User: The target is arsenate reductase (glutathione/glutaredoxin) from Streptophyta, possibly a single domain of it.

Target sequence: MARRGVSYVSAAQLVSLARDPGVAIVDVRDEERSYDGHIAGSHHYASDTFADRMPDLAQVTAAKETLIFHCALSQVRGPTCARMFHDYLSDAKEDHELKNIMVLERGFNGWELSGRPVCRCKEAPCKGTCS

Starting minibinder: GKKKKKKKERERRRRMRRNYIVLFDYYIKNTDNDEDKEFFKELKEKVKKMGDDEDMEEIKKLFKRFN

A model of the two together, with the target as the first chain:
């Protein structure tokens, strides 16, 4: 099995990357987002419905060059959904600008433990204006 | 009405089961950890045996261990 274009980034690196309008953050947590808050600007594509929602995610992120996936700890759900999406785009042969698919190491829990800001807005999608 | 709501809920559960099976298959295919691989194979078999009138709460709880 060939290696995929999935790499890991730290929370510190994500702070810098999130300033780039070509970057989107994809949160694949399920219920945790509503209880624990989220990273500002992140798109919610819960893992338990991810396979069905991949066409919508592809449309929403068609102009993005980098996607950063995460779940709570980024051990299973985040990396798995990232690989699924990578393969989906390869098979669909639709136009996209995506160059990198990455995973936030240690997930949302690591982000929060590192003292970085947590958004608790209820907007869908999150506009990224909360701190 | 009531019949349409029940049909939609059964359809939603069926789709959720299919999504979990796809997710488990992808993880099983890509993991190096034999213990995790066997665990997800067992979860997959549990989901395959579920009917449309069963909810996914037990599977969700087991799956949450893997964050």
């Amino acid at each position: 099995m060939a290696r995929r274009g999935v790499s890991y980034v730290s929370a510190a690196q994500l702070v810098s990357l999130a300033r780039d309008p070509g970057v989107a953050i994809v949160d694949v947590r399920d219920e945790e987002r509503s209880y624990d808050g989220h990273i500002a600007g992140s798109h919610h594509y819960a893992s338990d419905t991810f396979a069905d929602r991949m066409p919508d995610l592809a449309q929403v992120t068609a102009a993005k060059e980098t996607l950063i996936f995460h779940c709570a700890l980024s051990q299973v759900r985040g990396p798995t959904c990232a690989r699924m999406f990578h393969d989906y785009l390869s098979d669909a042969k639709e136009d996209h600008e995506l160059k990198n698919i990455m995973v936030l190491e240690r997930g949302f829990n690591g982000w929060e433990l590192s003292g970085r800001p947590v958004c608790r807005c209820k907007e869908a999608p999150c506009k990224g204006t909360c701190s | 009405g009531k019949k349409k709501k029940k049909k939609k809920e059964r359809e939603r559960r069926r789709r959720m089961r299919r999504n979990y099976i796809v997710l488990f298959d992808y993880y099983i295919k890509n993991t190096d950890n034999d213990e995790d691989k066997e665990f997800f194979k067992e979860l997959k078999e549990k989901v395959k045996k579920m009917g449309d009138d069963e909810d996914m709460e037990e599977i969700k709880k087991l799956f949450k261990r893997f964050n």

Expert: The structures and binding effects here are all model predictions, so experiments might show something different.

User: The binder's R15 grazes the target's D52, and its F63 rests against the target's R77. Is the R15H/F63K mutant a stronger binder?

Expert: No, it is predicted to bind about as well, so the starting design stays. H15 still grazes D52. K63 forms salt bridges with the target's D30 and D48 and hydrogen-bonds to S47, but nearby R77 may repel it.

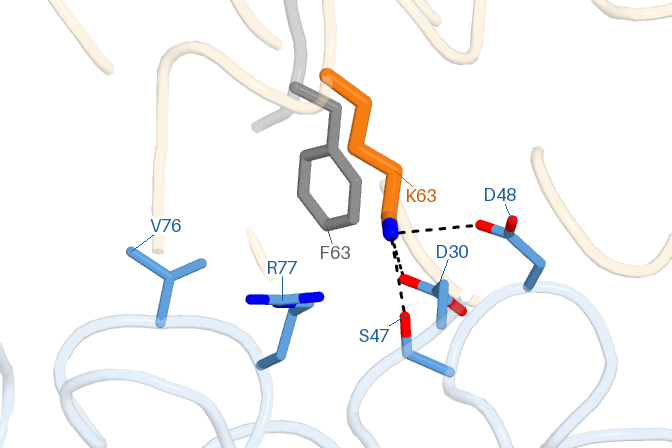
F63K near D30, S47, D48 and R77, with the old side chain gray, the new one orange and target residues blue. Each close-up shows one of several predicted models, with close polar atoms joined by dashes; the text counts only contacts that most of the models share.

User: The binder's Y26 lies against R83, M84 and D87, hydrogen-bonding to D87. Its N67 touches A72 and shares a backbone hydrogen bond with L73. Is Y26F/N67Q a gain or a loss?

Expert: Seemingly a loss, and the prediction finds no reliable binding arrangement. Removing the hydroxyl at 26 or lengthening the side chain at 67 could be responsible.

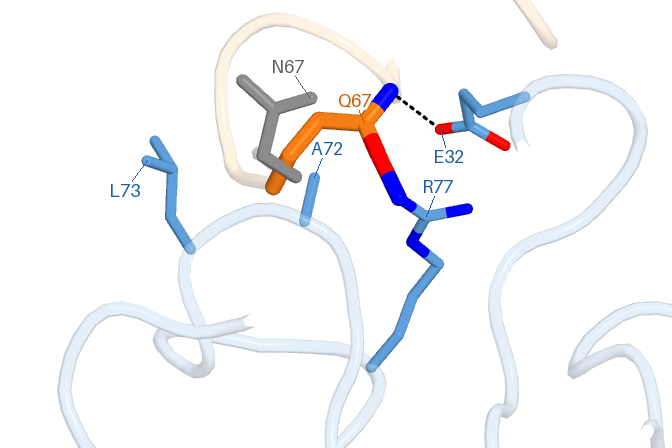
N67Q with the target's E32, A72, L73 and R77.

User: In the binder's first helix, L23 touches T80 and Y27 touches V76. Evaluate L23F/Y27F: better, worse or equivalent?

Expert: A better binder, as modelled, and now the best design so far. F23 reaches across the target's V76, R77, T80 and C81, while F27 keeps V76. The larger ring at 23 plausibly fills this patch more fully, though either mutation could contribute.

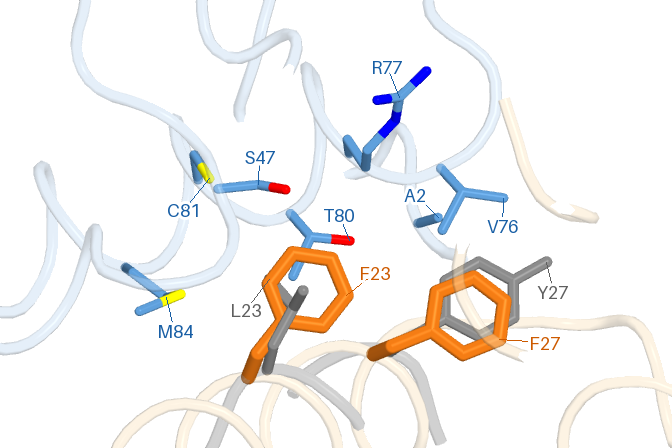
L23F and Y27F with the target's V76, R77, T80 and C81.

User: F66, in the binder's tail, sits on V76. True or false: F66Y binds less tightly than the best design so far.

Expert: False; predicted binding is roughly equal, and F66 stays. Tyrosine keeps the V76 contact, and its hydroxyl apparently adds nothing.

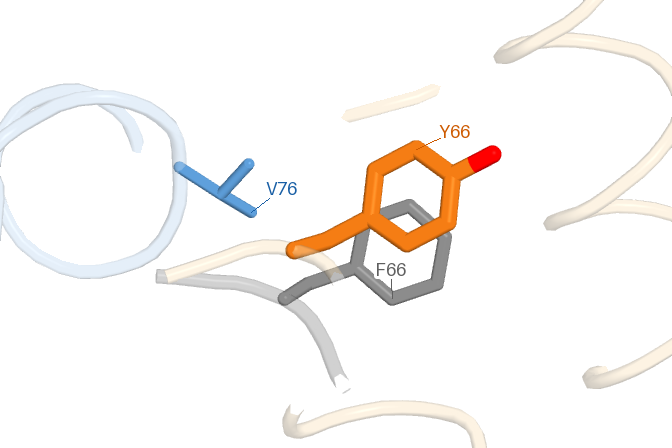
F66Y beside the target's V76.

User: The binder's Y20 leans on D48, and F66 on V76. Suppose Y20F and F66W are introduced. What happens to binding?

Expert: It is expected to weaken. Both new rings keep those partners, while the binder's K29 loses a salt bridge to D87. These contacts don't clearly explain the decline.

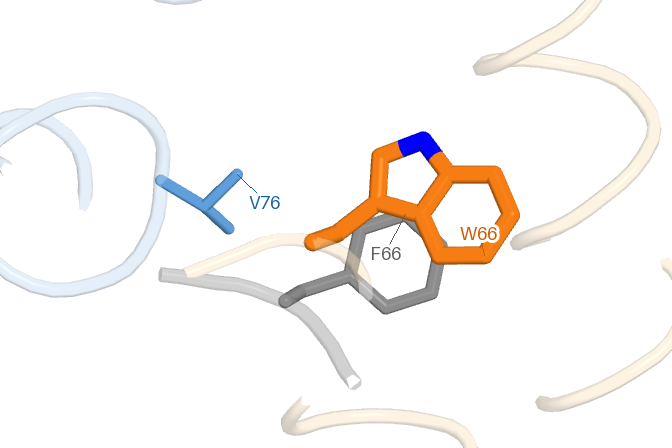
F66W beside the target's V76.

User: The binder's V22 touches A51, and F66 again touches V76. Is V22G/F66M a stronger binder?

Expert: No, it is predicted to be weaker. G22 loses A51, M66 only brushes Q75 and V76, and the binder's N19 loses its hydrogen bonds to the target backbone. Glycine may loosen the helix, and methionine may cover V76 less well than a ring.

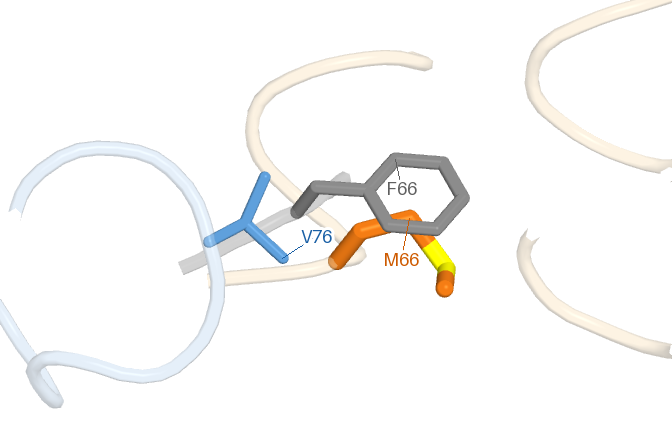
F66M next to the target's V76.

User: F63, in the binder's third helix, rests against R77. Is F63R alone a gain or a loss?

Expert: A predicted gain, making this the best design so far. R63 forms a salt bridge with D30 and a hydrogen bond with S47. Lysine reached these too without a gain, although in a different background, so arginine's reach and shape may matter beyond its charge.

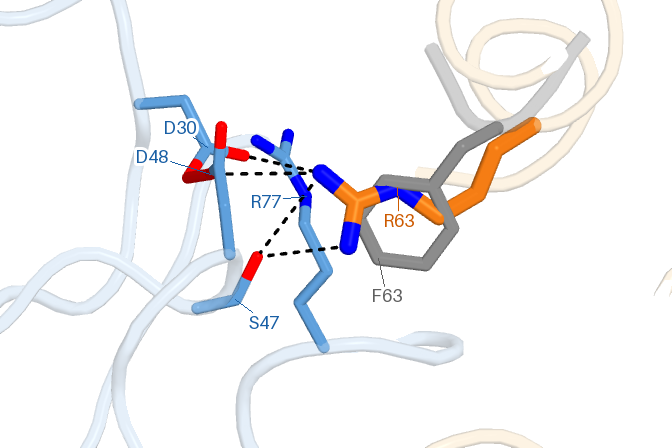
F63R among the target's D30, S47, D48 and R77.

User: The binder's F23 covers V76, R77, T80 and C81, and K60 skims D48. How does F23H/K60H rate: better, worse or equivalent?

Expert: A far worse binder in the prediction. H23 keeps only R77 and T80, and H60 has no lasting partner. A smaller, more polar ring probably suits the patch poorly, though K60H may share the blame.

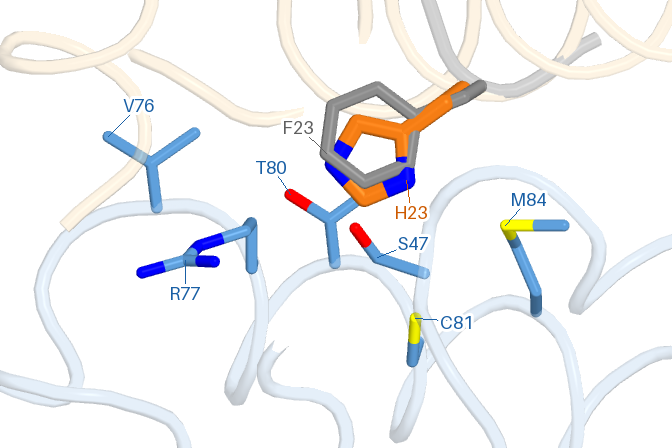
F23H with the target's V76, R77, T80 and C81.

User: F23 covers that same patch, while the binder's N67 touches A72 and L73 and hydrogen-bonds to R77 and the Q75 backbone. True or false: F23Y/N67G binds less tightly.

Expert: True, far less tightly as computed. Y23 hydrogen-bonds to the R77 backbone but gives up V76 and C81. G67 bonds only to R77, and the binder's Y26 loses its bond to D87. Both the added hydroxyl and the missing side chain could disturb the fit.

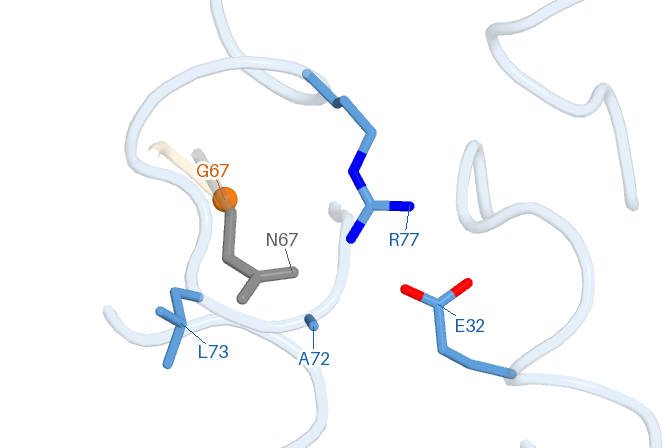
N67G with the target's E32, A72, L73 and R77.

User: The binder's F23 and F66 both touch V76, with F23 extending to C81. What would F23W/F66R do to binding?

Expert: The prediction is that it weakens. W23 trades C81 for M84, and R66 hardly reaches V76. Tryptophan may be too bulky to seat the same way, and charged arginine is an unlikely partner for valine.

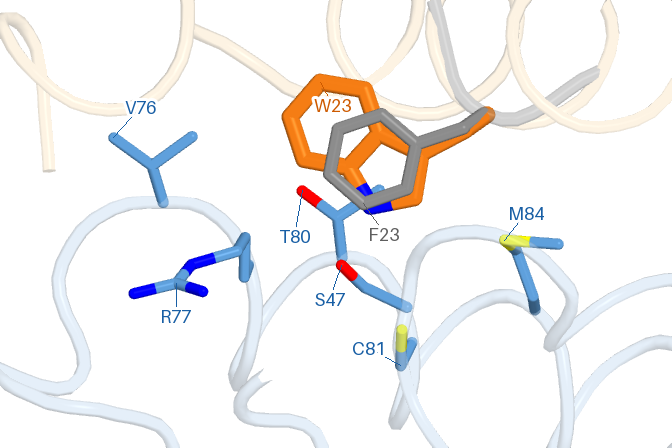
F23W with the target's V76, R77, T80, C81 and M84.

User: The binder's N19 touches T49 and hydrogen-bonds to D52 and the backbone of A51 and D52. Its N30 touches R83. Does N19H/N30Y bind more strongly?

Expert: No, the model has it weaker. H19 bonds to the S47 and D48 backbone instead, V22 loses A51, and Y30 touches R4 and R83. Asparagine's compact amide may position the first helix better, but the mutations aren't separated.

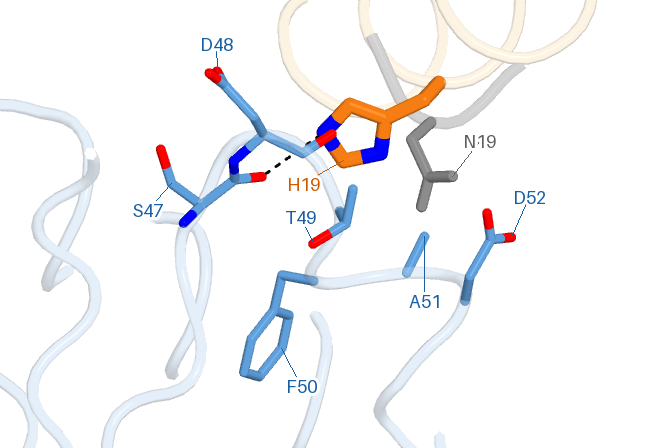
N19H beside the target's stretch from S47 to D52.

User: The binder's F27 sits on V76. In your view, is F27E a gain or a loss?

Expert: A loss, by the prediction. E27 still touches V76 and adds a hydrogen bond to T80, but that probably can't repay replacing a nonpolar ring with a charge beside valine.

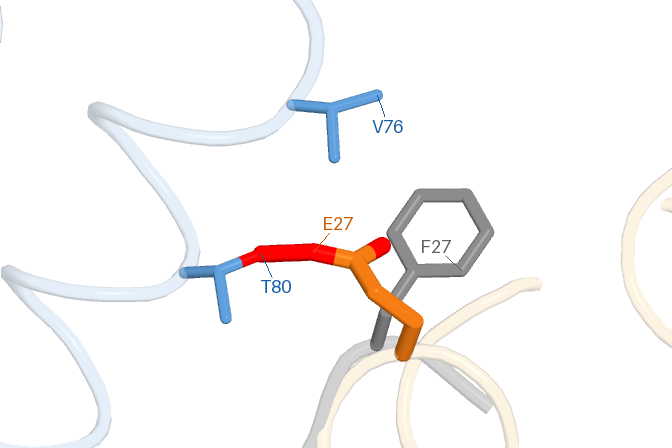
F27E with the target's V76 and T80.

User: The binder's V22 touches A51, and F23 spans V76, R77, T80 and C81. Evaluate V22F/F23D: better, worse or equivalent?

Expert: Predicted to be far worse. The binder docks differently, with F22 against D30, E31, E32 and R77, and D23 touching V76 and pairing with R77. Losing the ring at 23, or adding bulk at 22, may unseat the helix.

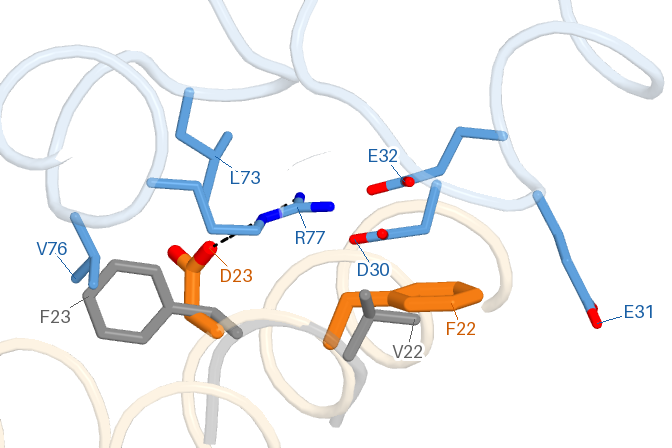
V22F and F23D with the target's D30, E31, E32, V76 and R77, with the old binder overlaid on the mutant's pose.

User: The binder's R15 grazes D52, and F23 occupies its usual patch. True or false: R15L/F23D binds less tightly.

Expert: True; predicted binding is far weaker, with no trustworthy docking arrangement. Both mutants containing D23 fare badly, which points toward aspartate at this site without isolating it.

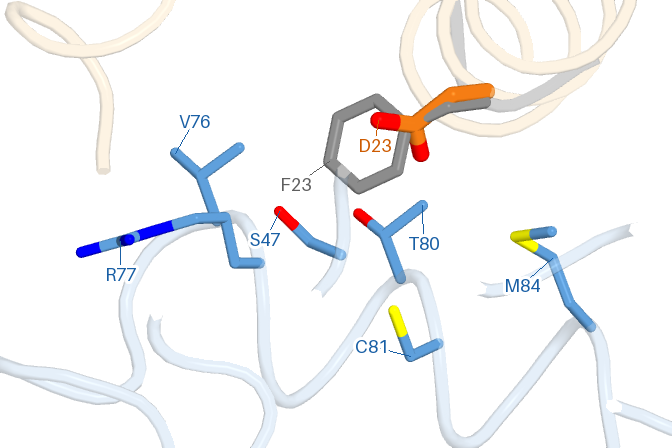
F23D with the target's V76, R77, T80 and C81, with the mutant overlaid on the earlier design's pose.

User: The binder's R18 has no regular target partner, and N67 contacts A72, L73, Q75 and R77. Suppose we introduce R18K/N67D. What happens?

Expert: Little change is predicted, so neither is kept. K18 stays unengaged. D67 forms a salt bridge with R77 and hydrogen-bonds to the backbone of A72, L73, Q75 and R77. The cost of stripping water from its charge may cancel the benefit.

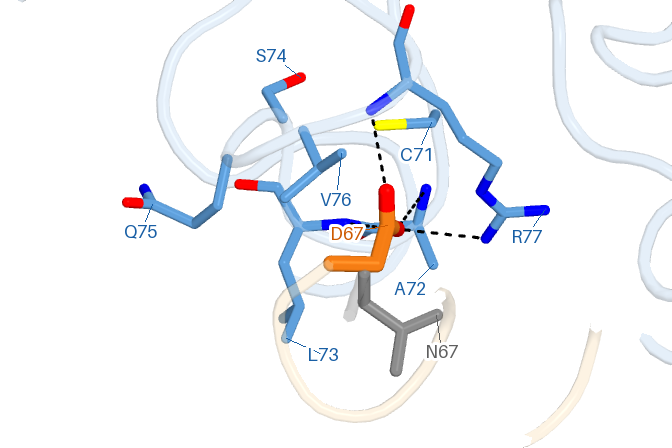
N67D beside the target's stretch from C71 to R77.

User: The binder's F27 and F66 both lie against V76. Is F27H/F66L a stronger binder?

Expert: No, it is computed to be far weaker. H27 leaves V76 to hydrogen-bond with T80, L66 touches V76 and R77, and F23 loses C81. Removing both phenyl rings probably loosens the nonpolar cluster around V76.

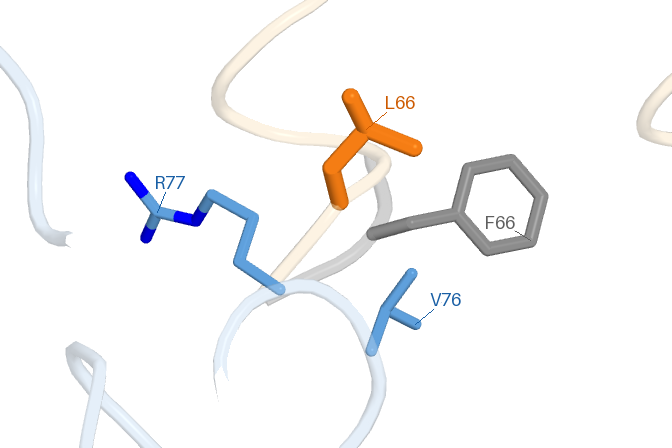
F66L with the target's V76 and R77.

User: The binder's N30 touches R83, while K64 currently has no stable partner. Is N30Y/K64R a gain or a loss?

Expert: It looks like a gain in the prediction, and both mutations are kept. Y30 retains R83 and hydrogen-bonds to D87. R64 forms salt bridges with E31 and E32, despite lying near R77. Both changes plausibly exploit the target's acidic residues, but N30Y also appears in a weaker mutant, so its own contribution is uncertain.

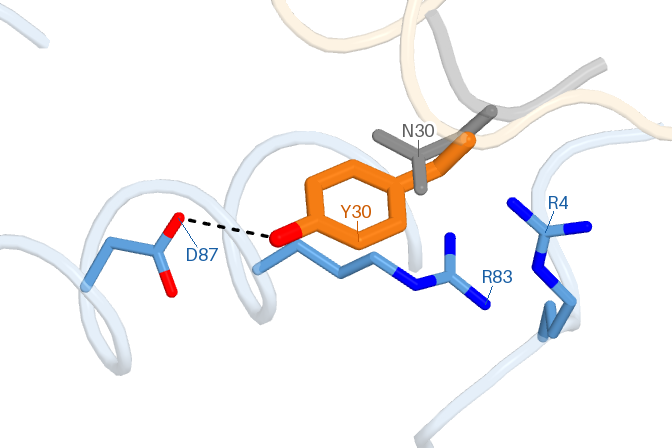
N30Y with the target's R4, R83 and D87.

User: Which design is best overall?

Expert: The one carrying L23F, Y27F, N30Y, F63R and K64R. It is predicted to bind far better than the start, with a confidently modelled interface.

Final sequence: GKKKKKKKERERRRRMRRNYIVFFDYFIKYTDNDEDKEFFKELKEKVKKMGDDEDMEEIKKLRRRFN

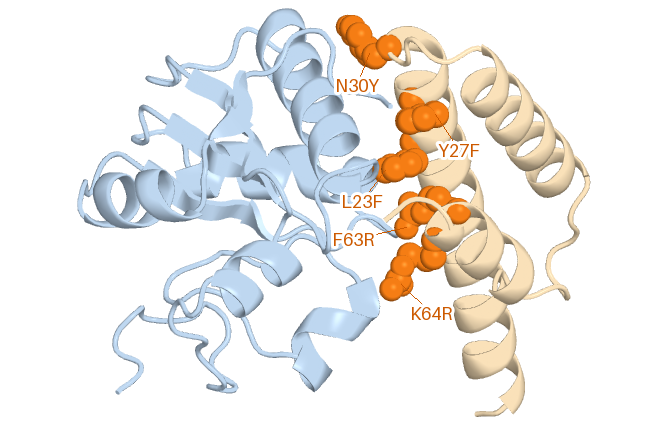
The final complex, with the target pale blue, the binder pale orange and side chains that differ from the start as orange spheres.

User: What does this target want from a binder?

Expert: The predictions favor a nonpolar core with polar edges. Phenylalanine at binder position 23 covers the target's V76, R77, T80 and C81, while F27 and F66 surround V76; tyrosine is tolerated at 66. At one edge, N19 bonds to A51 and D52, with V22 alongside. Y26 and Y30 lie against R83 near D87. Arginines at 63 and 64 meet the acidic D30, E31, E32 and D48, and asparagine or aspartate at 67 fits the backbone around L73.

The predictions disfavor charged or polar replacements for the core rings, even when they add a hydrogen bond. Mutants with H, Y, W or D at 23, E or H at 27, or W, M, R or L at 66 all fare worse, though only F27E is isolated from a second mutation.